Interviewer: What surface of the target does this binder cover?

Designer: It covers a face of beta strands and the adjoining loops on a Streptomyces histidine kinase, of which this sequence may be a single domain. All the structures and binding changes we discuss are computed predictions, not laboratory measurements.

Interviewer: The target sequence is: MTVPDSYPGHNSFPGQGSYSGRESSTGRESSGGREAHPSLNAEIHDLGTHWRQLVQNWVARRNYHTVHDTVSVSLRFDLPEAGRMVTVRFMTTKRLLVAFATDGHFLRQDQLAMAAAASNAWNTEQLIPMLSVWDVRGPRPCLAGVCDLPLTCRITQADFDALANDWVERARQMFSRCHQVFKL

The starting minibinder, 68 residues long, is: SDEEELDLLMDIFLFVLYARQLKAEGADPKEARKEIRAFFKKALKKAEPYWKKNVRRFKRALLRLFEN

The predicted pose of the binder on its target:
Amino acid sequence: MTVPDSYPGHNSFPGQGSYSGRESSTGRESSGGREAHPSLNAEIHDLGTHWRQLVQNWVARRNYHTVHDTVSVSLRFDLPEAGRMVTVRFMTTKRLLVAFATDGHFLRQDQLAMAAAASNAWNTEQLIPMLSVWDVRGPRPCLAGVCDLPLTCRITQADFDALANDWVERARQMFSRCHQVFKL
Amino acid sequence: SDEEELDLLMDIFLFVLYARQLKAEGADPKEARKEIRAFFKKALKKAEPYWKKNVRRFKRALLRLFEN
Repeated sequence: MTVPDSYPGHNSFPGQGSYSGRESSTGRESSGGREAHPSLNAEIHDLGTHWRQLVQNWVARRNYHTVHDTVSVSLRFDLPEAGRMVTVRFMTTKRLLVAFATDGHFLRQDQLAMAAAASNAWNTEQLIPMLSVWDVRGPRPCLAGVCDLPLTCRITQADFDALANDWVERARQMFSRCHQVFKL
Repeated sequence: SDEEELDLLMDIFLFVLYARQLKAEGADPKEARKEIRAFFKKALKKAEPYWKKNVRRFKRALLRLFEN
């Protein structure tokens, strides 16, 4: 007995626990409420035109705290071992859909060398998200990751969901490792 | 370039989170607004023309956090 809560304001969710569901529609007559339409899930979308809808459909089946504005969709999830929230923000450049991620933890100056080492280790071993220390010479350096996909990509909703889930899980693992192994 | 555009968008992403943290921590509204204006003055100079309207929208939204 689950009450989904997709409204903003609550976002302490596990990273992967919602995948066991099936997308298959049960056969229903004309009055049918269908959870998923097979043609919609199989339809190929031009990412540049439909990225916002793809992201919105993906988050609607999850309990992330979600924020929408004219140019981005953001979501947040718990990193309980660090007592932090990871924020992931989807937006576009001229050519790319990008997902930026940070755990919002601002680094002390004496942590910058370790953060650079952690970034290099992650990038070498895992490739994505591409992790870096941001704002190194500014007042509030922090770790941030980026994933991207060309806007010329054509993709189904199902494949986008798999990609987005992978990106979020990788971001979770990335910040967890930074915290637990590198004490960041 | 694509790299410069990504850098600017990352800057804005991180600054938005920082400003919301300032609000949650009860930062002085006058000082917070000063920081917001300074950041977005630089961001507007860097932004591609097609993105300048969005940069101004971010600035306006963040300034509103500190009006009430």

How do they meet?

Designer: The binder's first helix lays L6, L9, M10, F13 and L14 across the strands, around the target's F100, T102 and W134. Further along, its Y18 and Q21 reach the target's loop residue F106. The third helix meets the target's T70, V71, M91 and K94. The best design so far is the parent of each candidate.

Interviewer: True or false: L17F would cost the binder some of its predicted binding.

Designer: True, binding is predicted to drop. In the first helix, L17 rests against the target's T87. The phenylalanine instead meets the target's T93, L96 and V98, with the binder in a different pose. The ring may be too bulky for the original site. The parent stays.

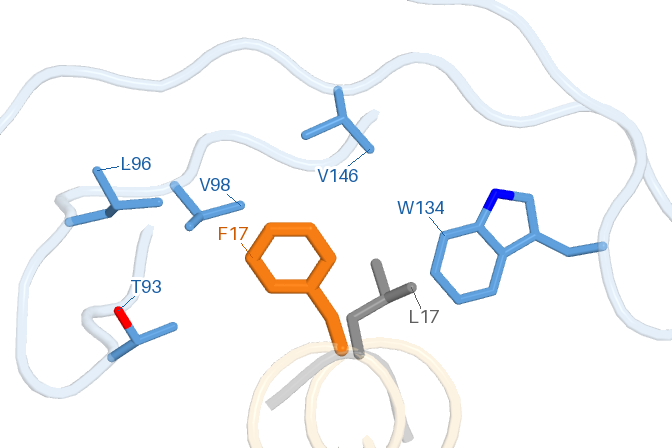
L17F near target T93, L96 and V98, with the old binder laid onto the new pose, the old side chain gray, the new one orange and target residues blue. Here and below, any dashes link polar atoms that lie close in one sampled model; the text counts only contacts that most of the models share.

Interviewer: Could F13D/E35L/Y50F give the binder a tighter hold?

Designer: No, the predicted hold is far looser, with no reliable placement of the binder. In the parent, F13 lies across the target's T87, R89, F100, A101 and T102, Y50 hydrogen-bonds to the backbone of target K94, and E35 in the second helix grazes target R140. Trading a broad ring for a small charged group is plausibly costly, but the replacements cannot be separated.

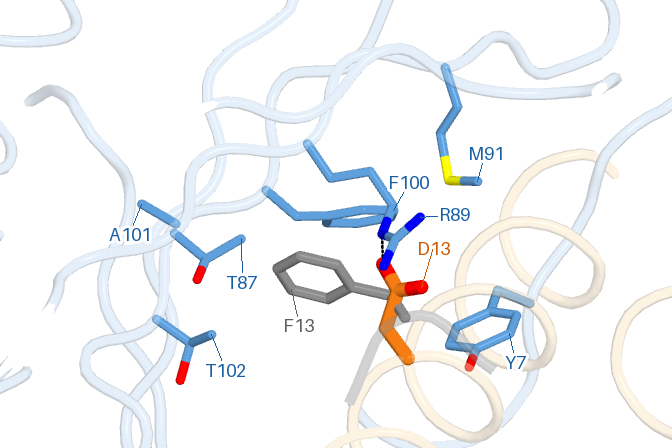
F13D amid target T87, R89, F100, A101 and T102.

Interviewer: How would binding shift if the binder took on F13E/Y18W/Q21Y?

Designer: It would likely weaken greatly, and no dependable pose emerges. F13 again becomes an acid, while larger side chains replace Y18, against the target's F106 and R140, and Q21, also against F106. Either the lost ring or crowding at the loops could be responsible.

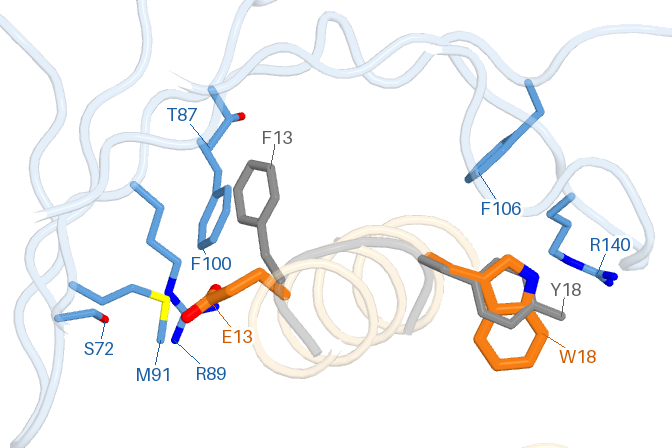
F13E/Y18W laid onto the parent's pose, near target T87, R89, F100, F106 and R140.

Interviewer: Is E5T/D7L/Y18W expected to enhance or reduce affinity?

Designer: It is expected to reduce it sharply. The parent's E5 touches target T93 and hydrogen-bonds to the K94 backbone, D7 leans on target W134, and Y18 meets the loops. The candidate's pose is too uncertain to show what succeeds those contacts. Y18W recurs here, though never alone. The starting design remains the parent.

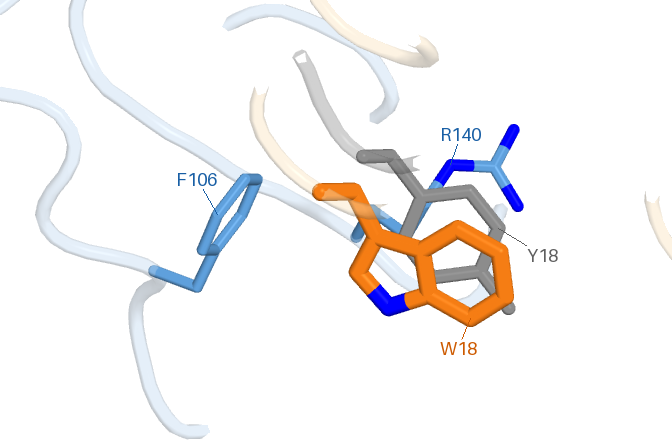
Y18W beside target F106 and R140.

Interviewer: True or false: V16E/Q21K/A38S would cost some predicted binding.

Designer: False; the prediction is a large gain. V16 hardly reaches the target's R89, whereas E16 forms a salt bridge with it. K21 lies against target F106 as the glutamine does, and the binder's position 38 has no lasting contact either way. Binder L9 loses target T93, and D11 loses its hydrogen bond and packing with target W134. The new charge pair is the likeliest explanation, though it is not isolated. All three replacements carry forward.

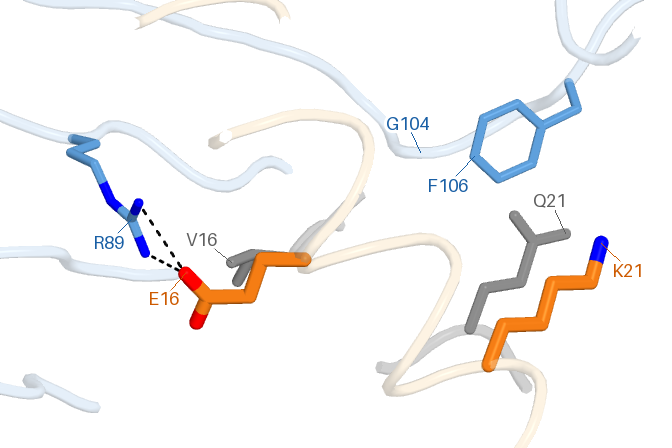
V16E/Q21K with target R89, G104 and F106.

Interviewer: Could K46V tighten the hold?

Designer: No, the modelled hold stays similar. Neither lysine nor valine at this second-helix position keeps steady contact with the target, which probably explains the indifference. The parent keeps K46.

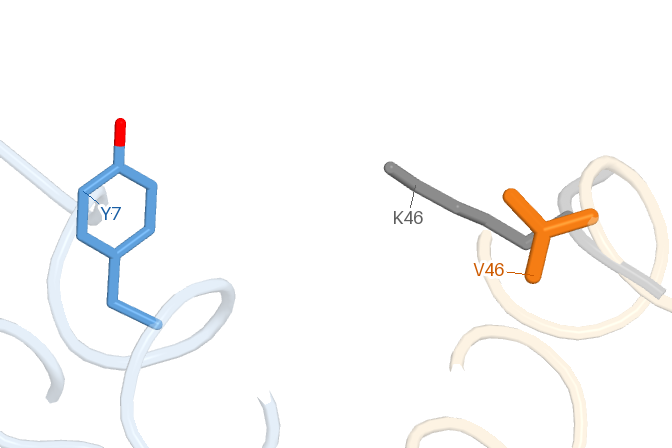
K46V with target Y7.

Interviewer: How would binding respond to D7L/D11M/K42F?

Designer: It would likely become much weaker, with no trustworthy pose. The parent's D7 rests on target W134 and D11 just brushes it, while K42 has no steady partner. Three charged residues turn hydrophobic, which might disturb how the binder presents its helices, but the contacts do not establish a cause.

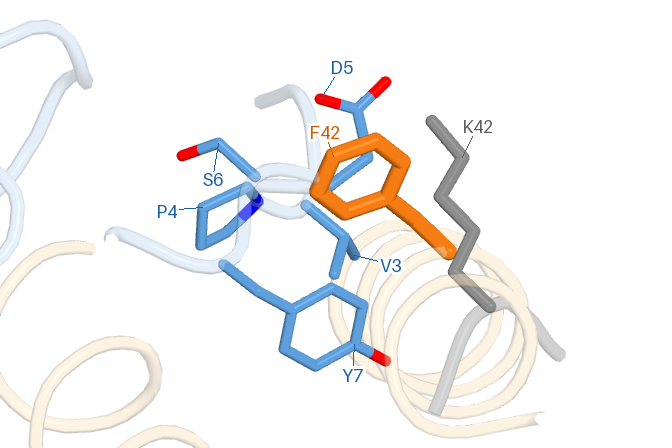
K42F laid onto the parent's pose, with target V3, P4, D5, S6 and Y7.

Interviewer: Should we expect L17I to raise or lower affinity?

Designer: It is expected to raise it. In this parent, L17 only skims the target's T87 and T102. Isoleucine settles against both and reaches target F106 too. It is the same size as leucine but branches nearer the backbone, so shape appears to matter here, and the earlier phenylalanine suggests that extra bulk is no substitute. I17 joins the parent.

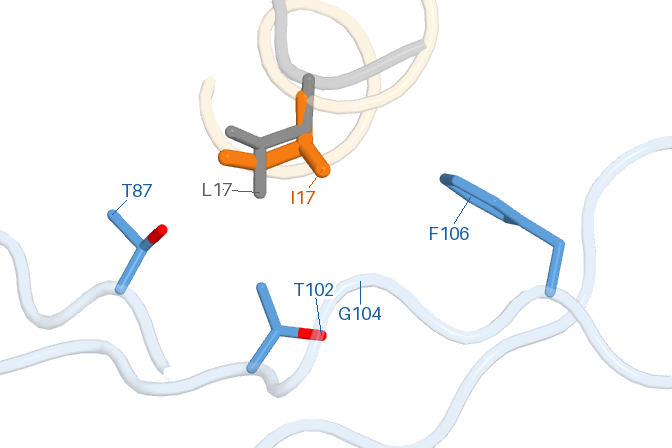
L17I among target T87, T102, G104 and F106.

Interviewer: True or false: R20E/W51R/N54D would sacrifice some predicted binding.

Designer: False; it gains binding in the prediction. R20 has no steady contact, but E20 makes a salt bridge with the target's R76. In the third helix, W51 lies against target V71, whereas R51 hydrogen-bonds to the backbone of target T92. D54 keeps the asparagine's contact with V71. Elsewhere, binder D2 trades its salt bridge with target R95 for a hydrogen bond to T93, and I17 loses target T102. Better charge matching may help, though no single replacement can take the credit. This becomes the parent.

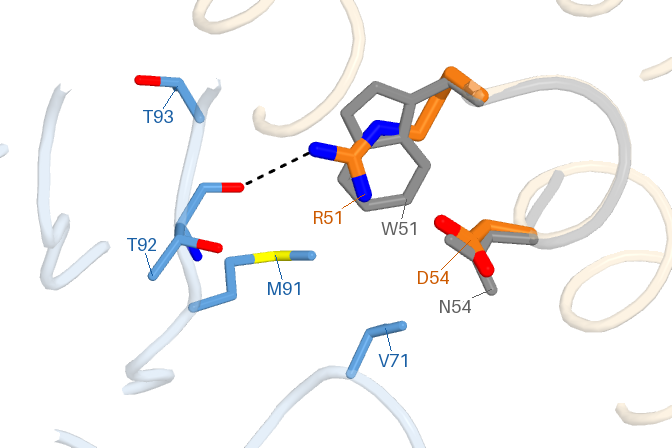
W51R/N54D with target V71, M91, T92 and T93.

Interviewer: Could F13M/E20L/E48Y give a firmer grip?

Designer: No, the computed grip is far looser. M13 keeps the target's T87, R89 and F100 but misses A101 and T102, which the ring covers. L20 cannot form the salt bridge to target R76, and Y48, in a binder loop, gives up the one E48 makes with target K94. Binder L14 also slips from target A144 to C142. Packing and charge pairing probably both suffer.

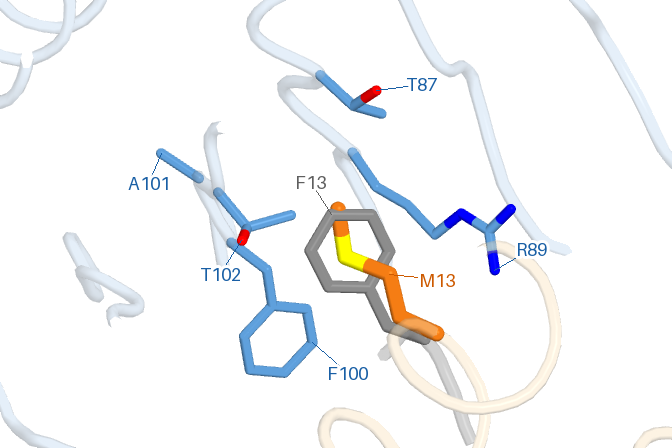
F13M with target T87, R89, F100, A101 and T102.

Interviewer: Which way would binding move with F39D/Y50D/R51L?

Designer: It would likely weaken. F39 scarcely meets target R140 and Y50 rests on target K94, and the aspartates form salt bridges with those same partners. L51, however, loses the hydrogen bond to target T92 and finds no steady contact. Added salt bridges are no guarantee, perhaps because the lost rings and hydrogen bond are worth more. The parent is unchanged.

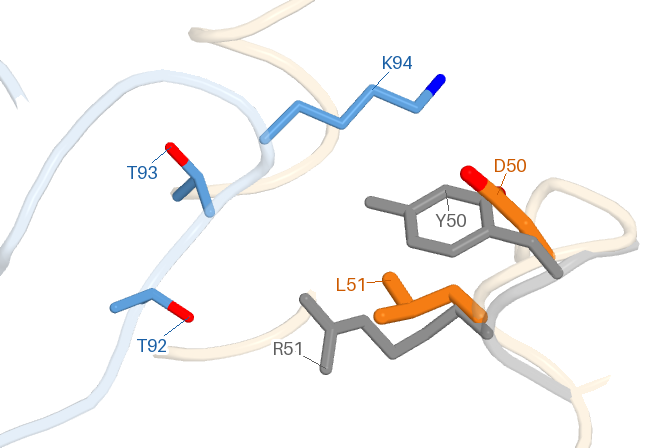
Y50D/R51L beside target T92, T93 and K94.

Interviewer: Is M10I/Y18I/E20D expected to be affinity-enhancing or affinity-reducing?

Designer: It is expected to be strongly reducing, and the pose shifts. I10 keeps the target's F100 and W134 but lacks methionine's reach to A144, which binder L14 also loses. I18 still meets target F106 and R140, although binder F15 leaves R140, and D20 still pairs with target R76. Poorer packing around A144 is one plausible cause.

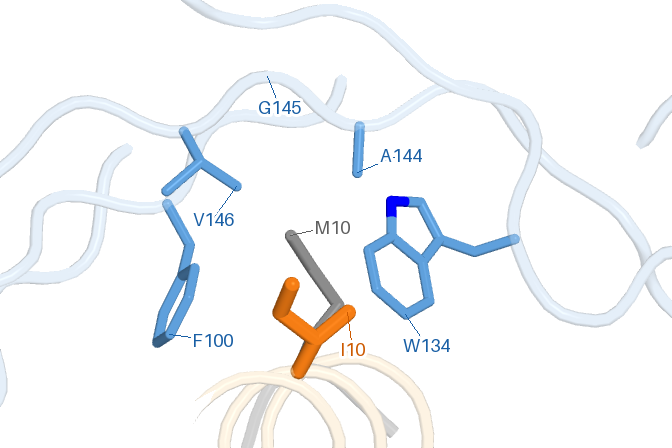
M10I with target F100, W134, A144, G145 and V146.

Interviewer: True or false: L6V/E20Q/K21Q would cost predicted binding.

Designer: False; binding is predicted to be retained. V6 touches target F100 as leucine does. Q20 replaces the salt bridge to target R76 with a hydrogen bond, and Q21 keeps target F106 while adding a hydrogen bond to the G104 backbone. Neither charge seems essential, although gains and losses could be cancelling. These replacements are not carried forward.

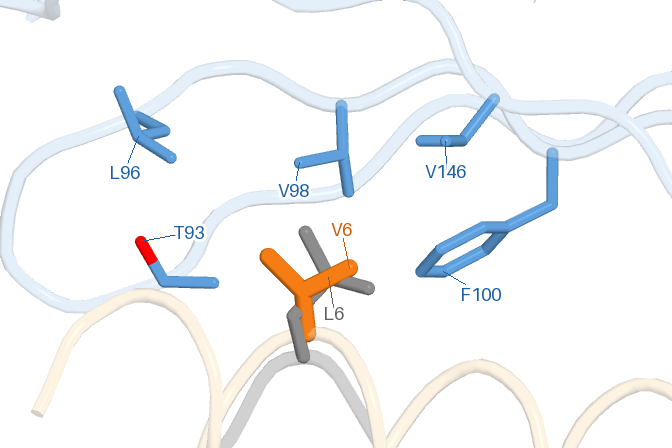
L6V near target T93, L96, V98, F100 and V146.

Interviewer: Could D2Q make the binder hold more tightly?

Designer: No, the predicted hold is about the same. At the start of the first helix, D2 hydrogen-bonds to target T93 and lies against R95. Q2 drops that bond, keeps R95 and adds target L96, apparently an even trade. The parent keeps D2.

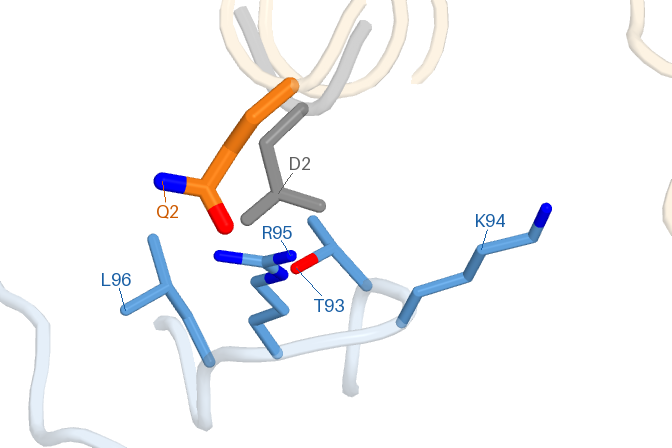
D2Q beside target T93, K94, R95 and L96.

Interviewer: How would binding shift with L6W/E16Y/I17L?

Designer: It would probably weaken a great deal. The binder's L6 touches target F100, whereas W6 meets the target's Y7 and V146 instead. Y16 only grazes target R89, so that salt bridge disappears. L17 keeps target T87 but exchanges F106 for T102. The candidate removes two residues that arrived with predicted gains, so the tryptophan alone cannot be blamed.

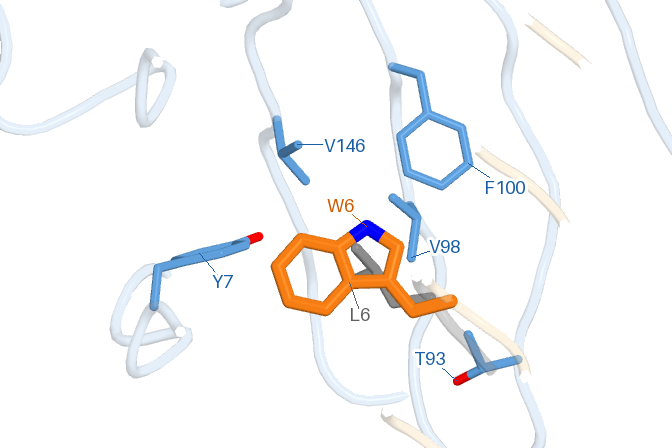
L6W among target Y7, T93, V98, F100 and V146.

Interviewer: Would you expect L14G/E48P/Y50E to enhance affinity or reduce it?

Designer: A large reduction is expected. L14 nestles against the target's T102, W134 and A144, while glycine, with no side chain, merely brushes F106 and W134. P48 loses the salt bridge to target K94, although E50 forms one in place of the tyrosine's packing. Glycine probably leaves a gap and may loosen the helix, but its effect is not isolated. The parent stays.

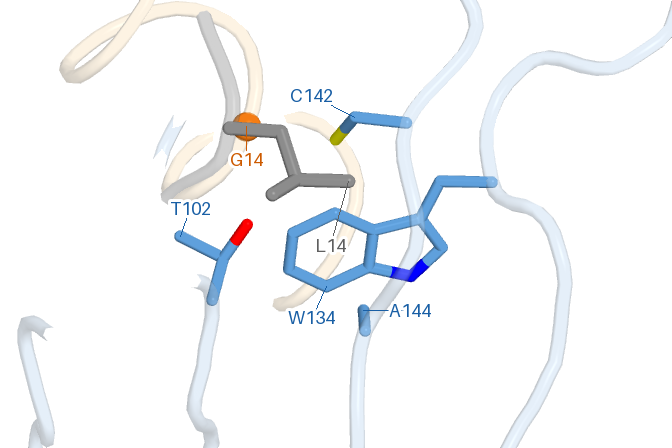
L14G with target T102, W134, C142 and A144.

Interviewer: Which design comes out best overall?

Designer: The one carrying V16E/L17I/R20E/Q21K/A38S/W51R/N54D. Its predicted binding is far better than the start's, and its interface is modelled with confidence.

Its sequence is: SDEEELDLLMDIFLFEIYAEKLKAEGADPKEARKEIRSFFKKALKKAEPYRKKDVRRFKRALLRLFEN

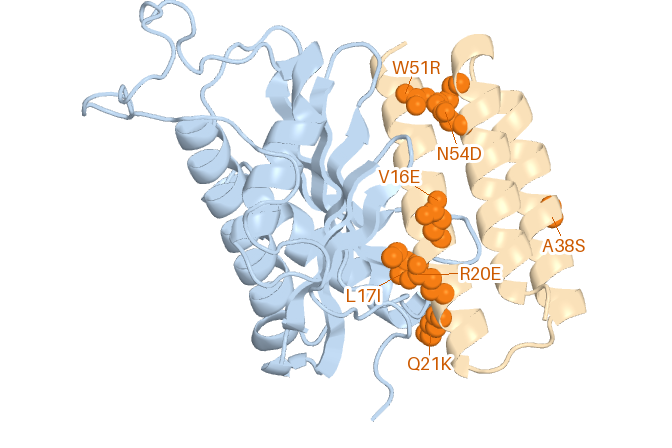
The whole final complex, with the target pale blue, the binder pale orange and side chains that differ from the start as orange spheres.

Interviewer: What does this target want from a binder?

Designer: The predictions favor a helix with a closely fitted hydrophobic face: a long M10 reaching the target's F100, W134 and A144, an aromatic F13 across the strands, L14 against target T102 and W134, and a branched I17 by target T87 and F106. Of these, only position 17 is supported by single replacements.

Around that core, they favor polar partners for the target's basic residues: E16 for R89, glutamate or perhaps glutamine at 20 for R76, and E48 for K94. The binder's Y18 covers target F106 and R140, while its third helix offers R51 to the target's T92 backbone and D54 and F58 to V71. Binder positions 2 and 46 accept the replacements tried, and 6 and 21 seem to allow modest ones.

The predictions argue against phenylalanine at 17 and, less certainly because the replacements come in groups, against acids at 13, shorter reach at 10 or 14, and turning the acidic rim hydrophobic. Extra salt bridges do not appear to make up for lost packing.